# Shaping an antibody surface for ribosomal protein uS17

A lone histidine supplies the only aromatic ring in the patch of uS17 considered here, among aliphatic side chains on strands and charged ones on both strands and loops. The target is a bacterial protein of the small ribosomal subunit, and the binder is an antibody Fv. Every structure and outcome below comes from computation, not from measurement at the bench.

The target sequence is MPKRVLQGTVVSDKGDKTVVVKVERRFTHPLFKKTVRRTKNYHAHDEGNVFKVGDEVLIQESKPISKTKSWVVLEKSGQA

The starting design is VH: QVQLLESGGGLVQPGGSLRLSCAASGFTISDYAMSWVRQAPGKGLEWVSGIDFLNGMTYYADSVKGRFTISRDNSKNTLYLQMNSLRAEDTAVYYCARNTPYSASSSLFLYWGQGTLVTVSS VL: QSVLTQPPSASGTPGQRVTISCSGSSSNIGIATVSWYQQLPGTAPKLLIYKNNERASGVPDRFSGSKSGTSASLAISGLQSEDEADYYCSALDVSLGIAVFGGGTKLTVL

Structure prediction before any mutation:
């Protein structure tokens, strides 16, 4: 099955081997025809404890690692 | 010293099967994502299959999906690629590679084996 | 055919600087880091550059990488005869969910 990959910003690195990543989505509201921004926080696995608050990262969907953690951090990312 | 040693290549007829092995030393195979990457004679590199570190999830290129199966035996510290229904276009040198530890989807292949040649020919 | 586009060949004389381009898209190079691999004749690929511009252990500082937009570049300064090899770029493609490679560039040292 395809695994989703999302880009977001680390907003917490306080957990052991876990970061919280904020992902923003944008879409045009069908009724108001304005750009709407929605955010969601994901708990992602960071095996090396190497990602810090403020890092832009790519996270990949995985089978649950724990009850709340079903994502893995792949790498830091950057858009041009 | 990290080392990867592939074996099991050879000559096989179309429709046949082979199992490739990659013996790992200098690290514990279950601590890392692992991949198979192939290179047809005179051609470039093509990612074939990978297995993730944490949950053992497997991934396949569309060209091999349904025919190839990646697996590992942690007690033997060995990665496998079972190749079924082989075709002439599967002829290649097959490399075993260690990804960075998180995912076989990463583009970072730090260690590579020497490769094992698979020839699919009548 | 390859997801990432590289020139099929490049050449230079000893001491020159050569660059190898790698063109991708917003789903790969535009969002993910680029790795570069050297493949000497008859050998397995070897990591040269990762995270766009960081050299792997043991790689001379005459190798450098850069990225701008959806393109990446490998530069080799002070070209030497042992640099004659095939060079590949690679990046995660977030649409495909897998690593993709360029088609490779054969570098000839004249």
């Amino acid at each position: 099955m395809p695994k989703r990959v999302l880009q977001g910003t680390v907003v917490s690195d306080k957990g052991d081997k876990t970061v919280v990543v904020k992902v923003e989505r944008r879409f045009t509201h069908p009724l108001f025809k304005k750009t709407v921004r929605r955010t969601k926080n994901y708990h992602a696995h960071d095996e090396g404890n190497v990602f810090k608050v403020g890092d832009e990262v790519l996270i990949q969907e995985s089978k649950p690692i724990s009850k709340t953690k079903s994502w893995v951090v792949l790498e830091k990312s950057g858009q041009a | 010293q990290v080392q990867l040693l592939e074996s099991g290549g050879g000559l096989v007829q179309p429709g046949g099967s082979l199992r490739l092995s990659c013996a790992a030393s200098g690290f514990t195979i279950s601590d890392y994502a692992m991949s198979w990457v192939r290179q047809a004679p005179g051609k470039g590199l093509e990612w074939v299959s990978g297995i993730d570190f944490l949950n053992g999830m497997t991934y396949y290129a569309d060209s091999v999906k349904g025919r190839f199966t990646i697996s590992r035996d942690n007690s033997k510290n060995t990665l496998y690629l079972q190749m079924n229904s082989l075709r002439a276009e599967d002829t290649a040198v097959y490399y075993c590679a260690r990804n960075t530890p998180y995912s076989a989807s990463s583009s970072l292949f730090l260690y590579w084996g020497q490769g094992t040649l698979v020839t699919v020919s009548s | 055919q390859s997801v990432l586009t590289q020139p099929p060949s490049a050449s230079g004389t000893p001491g020159q600087r050569v660059t190898i381009s790698c063109s991708g898209s917003s789903s790969n190079i535009g969002i993910a880091t680029v790795s570069w691999y050297q493949q000497l004749p008859g050998t397995a690929p070897k990591l040269l550059i990762y995270k766009n511009n960081e050299r792997a252990s043991g790689v001379p500082d005459r190798f450098s990488g850069s990225k701008s937009g959806t393109s990446a570049s490998l530069a080799i300064s002070g070209l030497q005869s042992e640099d004659e090899a095939d060079y590949y770029c690679s990046a995660l493609d977030v649409s495909l969910g897998i690593a993709v490679f360029g088609g490779g560039t054969k570098l000839t040292v004249l």

Binder residues carry H: for the heavy chain or L: for the light chain, and target residues have no prefix. Numbering runs sequentially along each chain rather than by an antibody scheme. Each round is compared with the template, the best design so far. The starting template has no reliable predicted placement on the target.

## CDR-H2 and the third loops

Round 1 makes H:Met57Gln in CDR-H2, where the methionine has no assignable partners. The resulting Fv is predicted to bind about as tightly as the template, which is retained. The glutamine offers new hydrogen-bonding groups, but the complex remains undefined.

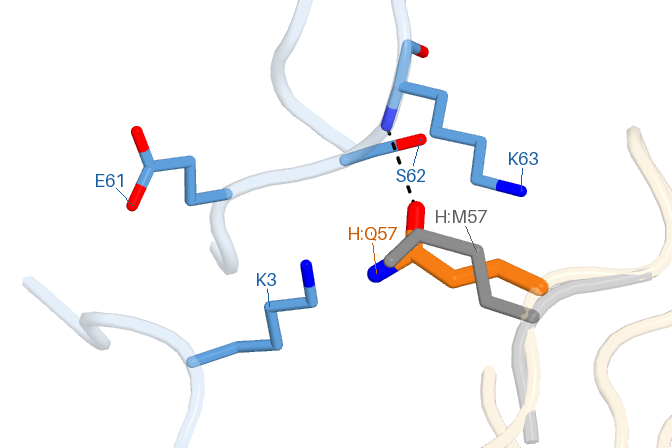
H:Met57Gln is shown near Lys3, Glu61, Ser62 and Lys63, with the old side chain gray, the new one orange and target residues blue. In every panel, a dashed line is a polar contact in that particular model; some don't hold up in repeat predictions, and the text doesn't count them.

Round 2 combines H:Leu54Tyr in CDR-H2 with L:Leu92His in CDR-L3, replacing leucines whose contacts are unknown. The predicted effect is weaker binding. With no dependable pose, neither ring can be singled out as the cause.

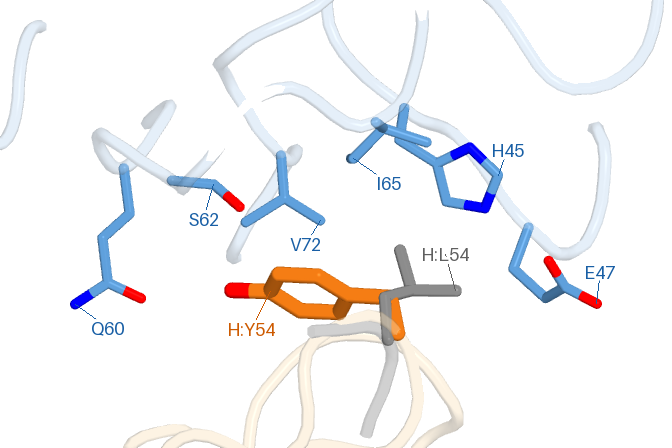
H:Leu54Tyr is shown near His45, Glu47 and Ile65.

Round 3 trims side chains in CDR-H3 and CDR-L3 with H:Tyr102Gly and L:Val94Ala, again without known contacts. For binding, the pair is predicted to be harmful. Both remove nonpolar surface, but no settled pose emerges to explain the loss.

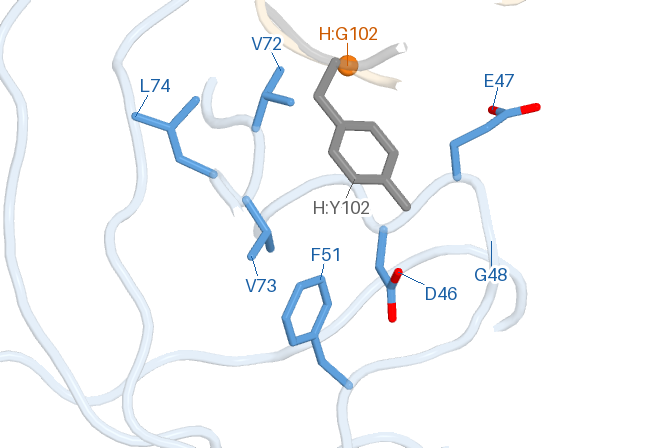
H:Tyr102Gly is shown near Glu47, Gly48 and Val72.

## The light-chain loops

Round 4 makes L:Thr33Gln in CDR-L1, at a threonine with no established partner. This variant is predicted to bind better and becomes the template. A well-defined complex appears, in which the glutamine lies against Glu75 and hydrogen-bonds to it through its own backbone. Threonine has the same backbone groups, so the advantage may come from the longer side chain or from relief of β-branching.

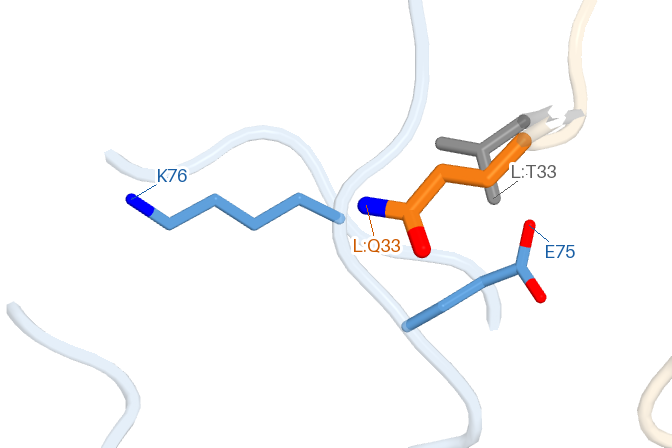
L:Thr33Gln is shown beside Glu75 and Lys76.

Round 5 pairs L:Ile31Leu with L:Leu92Arg. The isoleucine rests against Gln7 and Leu58, with backbone hydrogen bonds to Ser77 and Gly78, while L:Leu92 grazes Val5, Leu58 and Leu74. The resulting Fv is modelled as binding about equally well, and the template stands.

L:Leu31 keeps the backbone bonds but loses the packing, and L:Arg92 contacts Leu74 and forms a salt bridge with Glu75. Elsewhere, H:Tyr102 gains a hydrogen bond to the Gly48 backbone, H:Met57 leaves Ser62, and H:Ser103 and H:Ser105 lose their bonds to Gln60. Gains and losses plausibly cancel.

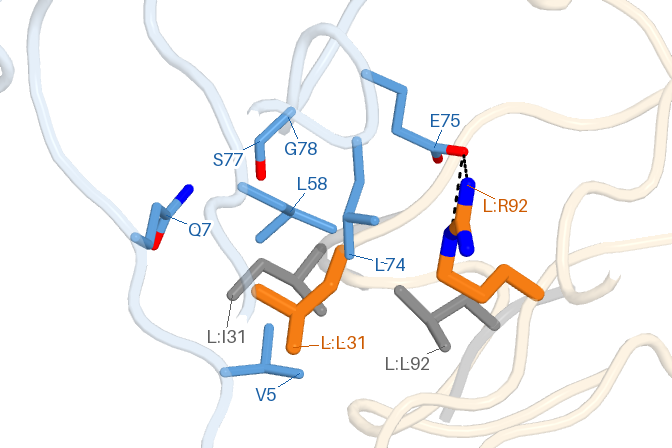
L:Ile31Leu and L:Leu92Arg are shown with Gln7, Leu58, Leu74 and Glu75.

Round 6 applies L:Gln33Thr, at the Glu75 contact, and L:Ala56Pro, at a CDR-L2 position with no lasting contact. The expected effect is weaker binding. The pose becomes uncertain again, consistent with undoing round 4, although the proline may contribute.

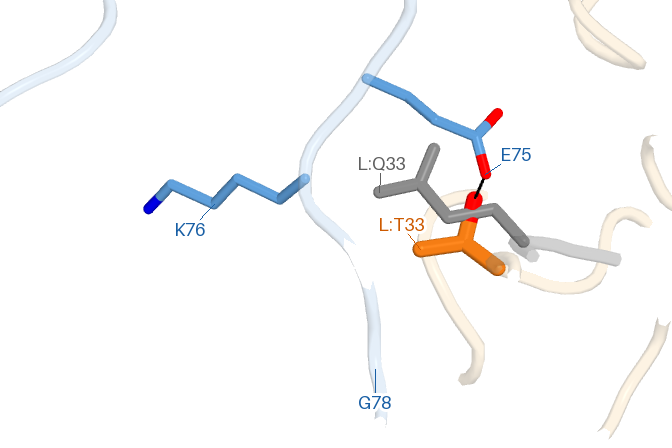
L:Gln33Thr is shown with Glu75, Lys76 and Gly78.

Round 7 introduces H:Ser105His, L:Ala32Met and L:Asn52Tyr. The serine hydrogen-bonds to Gln60, the alanine brushes Leu58 and Glu75, and the asparagine lies against Ala80. Together the substitutions are predicted to be severely harmful, and no reliable placement survives. All enlarge a side chain at the interface, so crowding is plausible, though its source is unresolved.

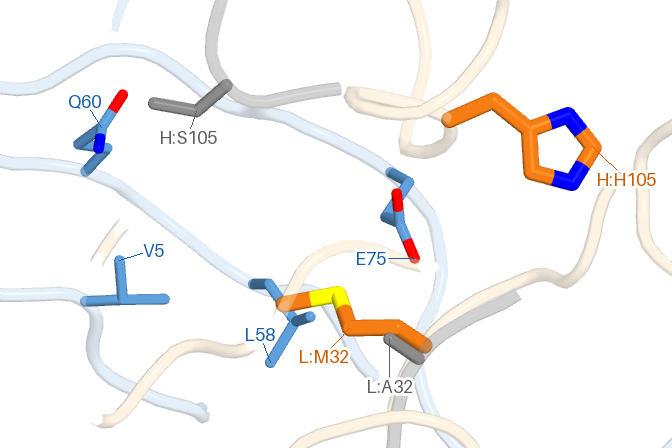
H:Ser105His and L:Ala32Met, laid onto the template's pose, are shown with Val5, Leu58, Gln60 and Glu75.

## The heavy-chain face and the loop from Ser62 to Ile65

Round 8 combines H:Met57Gln, H:Ala104Tyr and L:Gly30Phe. The methionine now lies against Lys3, Ser62 and Lys63, while the alanine and glycine have no persistent partners. This variant is computed to bind better, and all three substitutions enter the template.

H:Gln57 contacts Lys63 and hydrogen-bonds to its backbone, H:Tyr104 just reaches Gln60, and the L:Phe30 backbone bonds to Gln79. H:Asn55 loses a hydrogen bond to Ser62. The glutamine made no evident difference in round 1, so either it needs an established pose or its companions supply the gain.

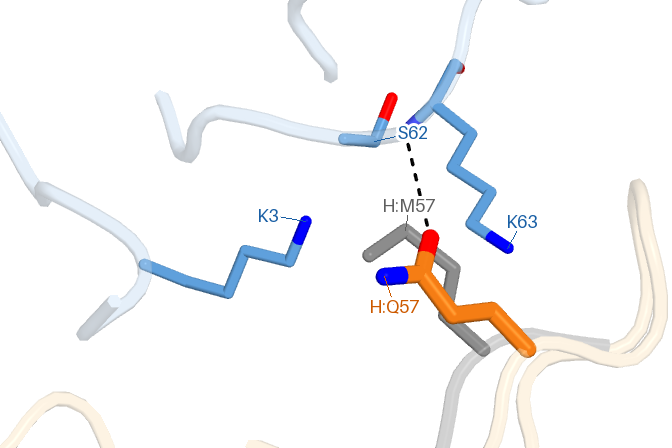
H:Met57Gln is shown with Lys3, Ser62 and Lys63.

Round 9 makes H:Asn55Pro and H:Thr100Met. The asparagine only skims Lys63 and Pro64, and the threonine, in CDR-H3, has no stable contact. The resulting Fv is predicted to be a tighter binder and becomes the template. The proline settles against Lys63 and Ile65, while the methionine stays off the target. Proline may stiffen CDR-H2 and present a nonpolar surface to this loop, but an indirect contribution from methionine is also possible.

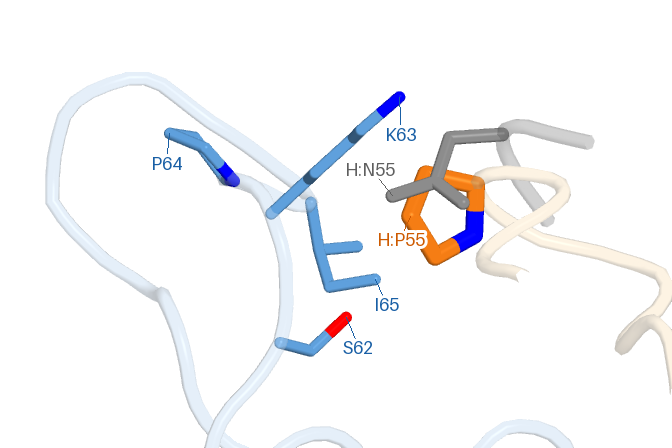
H:Asn55Pro is shown with Ser62, Lys63, Pro64 and Ile65.

Round 10 makes H:Ala33Tyr in CDR-H1, where the alanine does not consistently touch the target. The predicted effect is much weaker binding, with loss of the defined pose. Lost contacts at this position cannot explain it; the large ring may instead displace neighbouring binding loops.

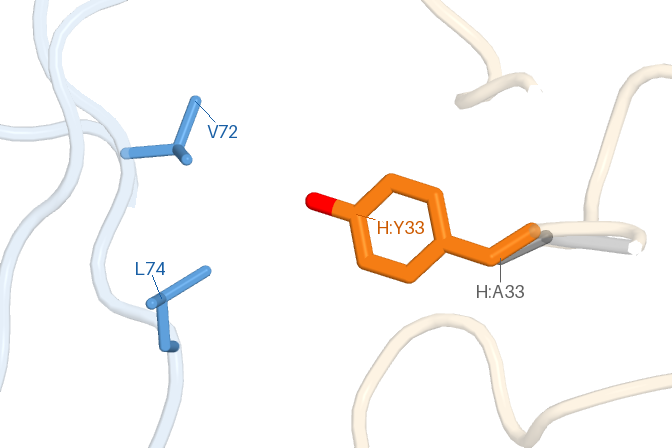
H:Ala33Tyr, laid onto the template's pose, is shown near Val72 and Leu74.

Round 11 makes H:Phe109Leu at the base of CDR-H3, another position without a regular target partner. For binding, the substitution is predicted to be beneficial, and it is carried forward. The leucine also stays clear of the target, but H:Tyr102 gains packing against Gly48, as does L:Leu92 against Leu74. The smaller side chain may let the loops settle more favorably.

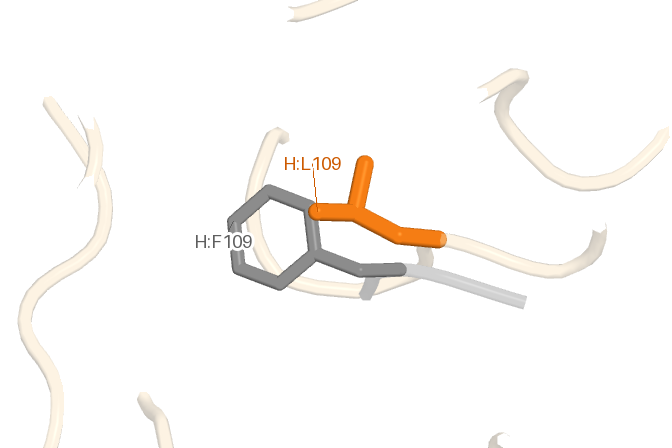
H:Phe109Leu is shown with no target residue close enough to draw.

Round 12 makes H:Gln57Phe. In this template the glutamine rests against Lys3 and Ser62 and hydrogen-bonds to the backbone of Glu61 and Lys63. The variant is predicted to bind worse. The ring contacts Lys3, Ser62 and Lys63 but cannot replace the hydrogen bonds, which probably leaves the target's backbone unsatisfied. H:Tyr104 also loses contact with Leu74.

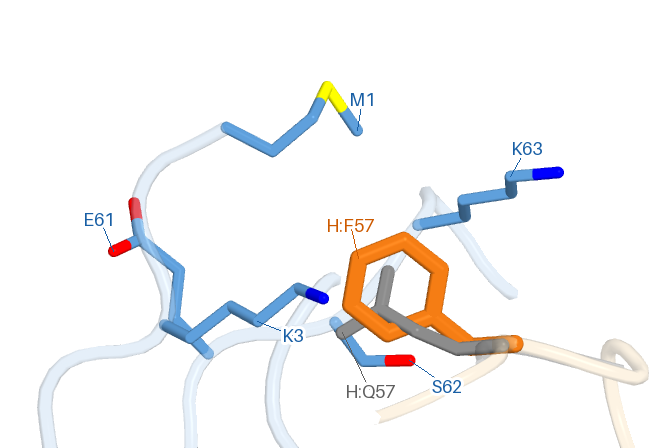
H:Gln57Phe is shown with Lys3, Glu61, Ser62 and Lys63.

Round 13 pairs H:Pro55Glu with H:Tyr104Val. The proline fits against Ser62, Lys63 and Ile65, and the tyrosine now spans His45, Val72 and Leu74. The resulting Fv is expected to be a looser binder. The glutamate touches only Lys63, without a salt bridge, and the valine keeps Val72 and Leu74 but misses His45. H:Leu54 gains contact with Val72, apparently too little to offset reduced packing at one or both positions.

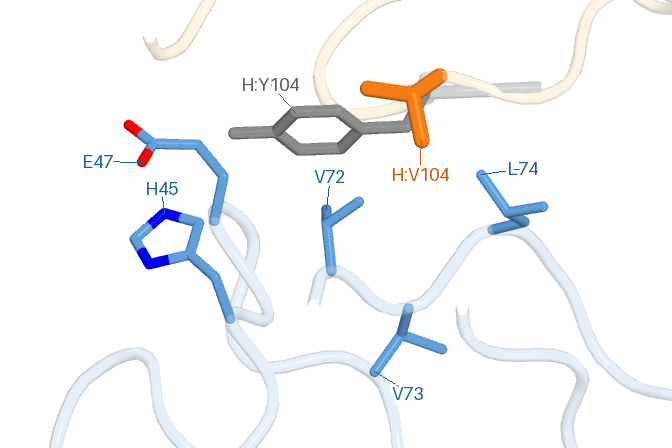
H:Tyr104Val is shown with His45, Val72 and Leu74.

## Around Glu75 and Gln60

Round 14 combines H:Tyr102Gly with L:Gln33Ser. The tyrosine covers Glu47 and Gly48, and the glutamine makes its packing contact and backbone bond with Glu75. The predicted effect is weaker binding. The glycine scarcely reaches Glu47, while the serine keeps the backbone bond and trades packing for a side-chain hydrogen bond to Glu75. Removal of the ring is a reasonable suspect, since it also features in round 3, but it is never tested alone.

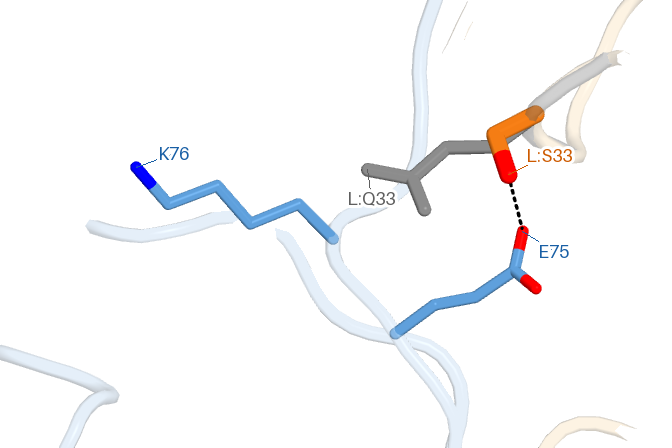
L:Gln33Ser is shown with Glu75 and Lys76.

Round 15 makes H:Tyr59Arg in CDR-H2, replacing a ring that lies against Lys3 and Gln60. For binding, the substitution is predicted to be inconsequential, and the template is kept. The arginine contacts Gln60 and hydrogen-bonds to it and to the Glu61 backbone, but leaves Lys3. Polar bonds seem to compensate for lost packing.

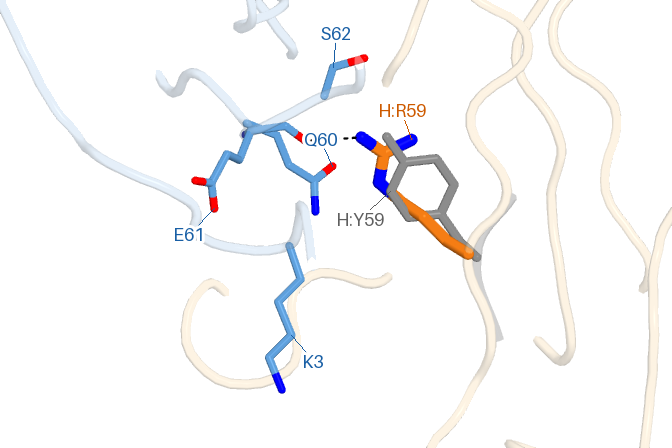
H:Tyr59Arg is shown with Lys3, Gln60 and Glu61.

Round 16 makes H:Gln57Tyr, at the glutamine that touches Lys3 and Ser62 and bonds to the Glu61 and Lys63 backbone. This variant is modelled as binding worse. Like phenylalanine, tyrosine contacts Lys3, Ser62 and Lys63 without making those bonds. Its hydroxyl, at the end of a rigid ring, is presumably poorly placed to imitate the amide.

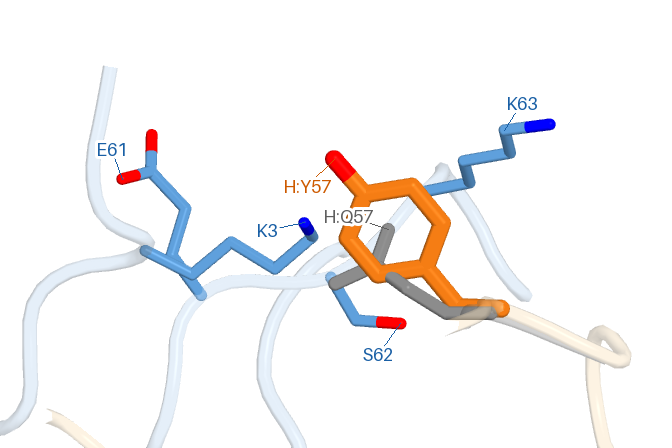
H:Gln57Tyr is shown with Lys3, Glu61, Ser62 and Lys63.

Round 17 makes H:Tyr59Phe, removing the hydroxyl from the ring beside Lys3 and Gln60. The resulting Fv is predicted to bind about as tightly as the template, which stays in place. The same contacts persist, suggesting that the hydroxyl contributes little.

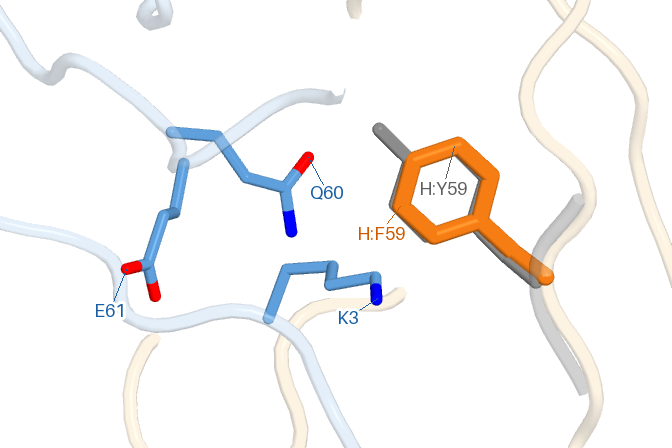
H:Tyr59Phe is shown with Lys3, Gln60 and Glu61.

Round 18 makes L:Leu92Lys, where the leucine sits against Leu74. The predicted effect is far weaker binding, and the Fv no longer has a dependable pose. Burying an unpaired charge beside nonpolar residues could be costly. Charge alone is not a sufficient explanation, because arginine is tolerated in round 5, although there it pairs with Glu75, in an earlier template and alongside another substitution.

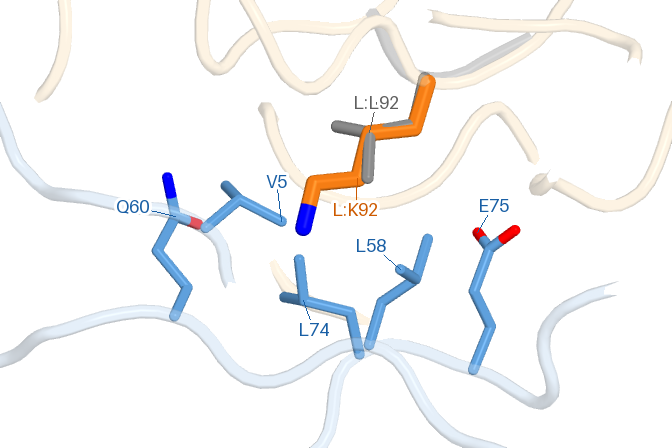
L:Leu92Lys, laid onto the template's pose, is shown with Val5, Leu58, Leu74 and Glu75.

## The assembled interface

The best design is the template from round 11. It carries H:Asn55Pro, H:Met57Gln, H:Thr100Met, H:Ala104Tyr, H:Phe109Leu, L:Gly30Phe and L:Thr33Gln. It is predicted to bind far better than the starting Fv, with a confidently modelled interface.

Its sequence is VH: QVQLLESGGGLVQPGGSLRLSCAASGFTISDYAMSWVRQAPGKGLEWVSGIDFLPGQTYYADSVKGRFTISRDNSKNTLYLQMNSLRAEDTAVYYCARNMPYSYSSSLLLYWGQGTLVTVSS VL: QSVLTQPPSASGTPGQRVTISCSGSSSNIFIAQVSWYQQLPGTAPKLLIYKNNERASGVPDRFSGSKSGTSASLAISGLQSEDEADYYCSALDVSLGIAVFGGGTKLTVL

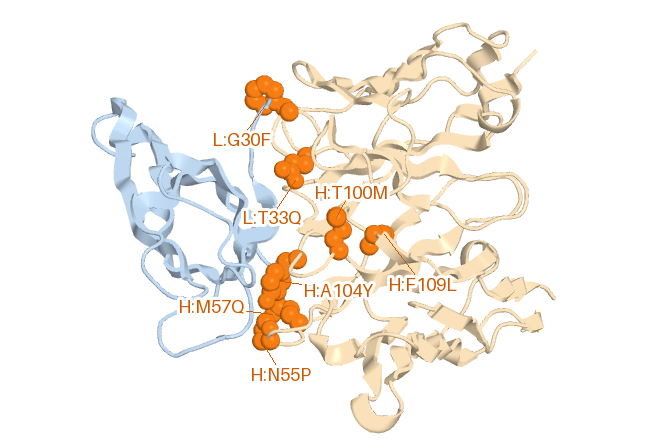
The whole complex is shown with the target pale blue, the binder pale orange and side chains that differ from the start as orange spheres.

## What uS17 asks of a binder

The predictions favor glutamine at two positions, with support from single substitutions. L:Gln33 lies against Glu75, and H:Gln57 hydrogen-bonds to the backbone of Glu61 and Lys63. Nearby, the target's C-terminal tail, from Ser77 to Gln79, is held largely through backbone bonds involving L:Phe30, L:Ile31 and the framework residues L:Lys67 and L:Gly69.

The modelled packing calls for aliphatic side chains on the strand surface: L:Leu92 against Leu74, L:Val94 against Val5 and Leu58, and L:Ile31 against Gln7 and Leu58. H:Tyr104 spans His45, Val72 and Leu74, H:Tyr102 covers Glu47 and Gly48, and H:Pro55 fits the loop at Lys63 and Ile65. Apart from L:Leu92, these preferences rest on combined substitutions and are less certain. Behind the interface, leucine is favored over phenylalanine at H:109, while H:59 accepts tyrosine, phenylalanine or arginine.

The predictions argue against aromatic rings at H:57, tyrosine at H:33, threonine at L:33, lysine at L:92, and enlarging H:Ser105, L:Ala32 and L:Asn52 together. They favor a binder that covers the nonpolar strands, satisfies the exposed backbone beside them and leaves its own loops room to settle.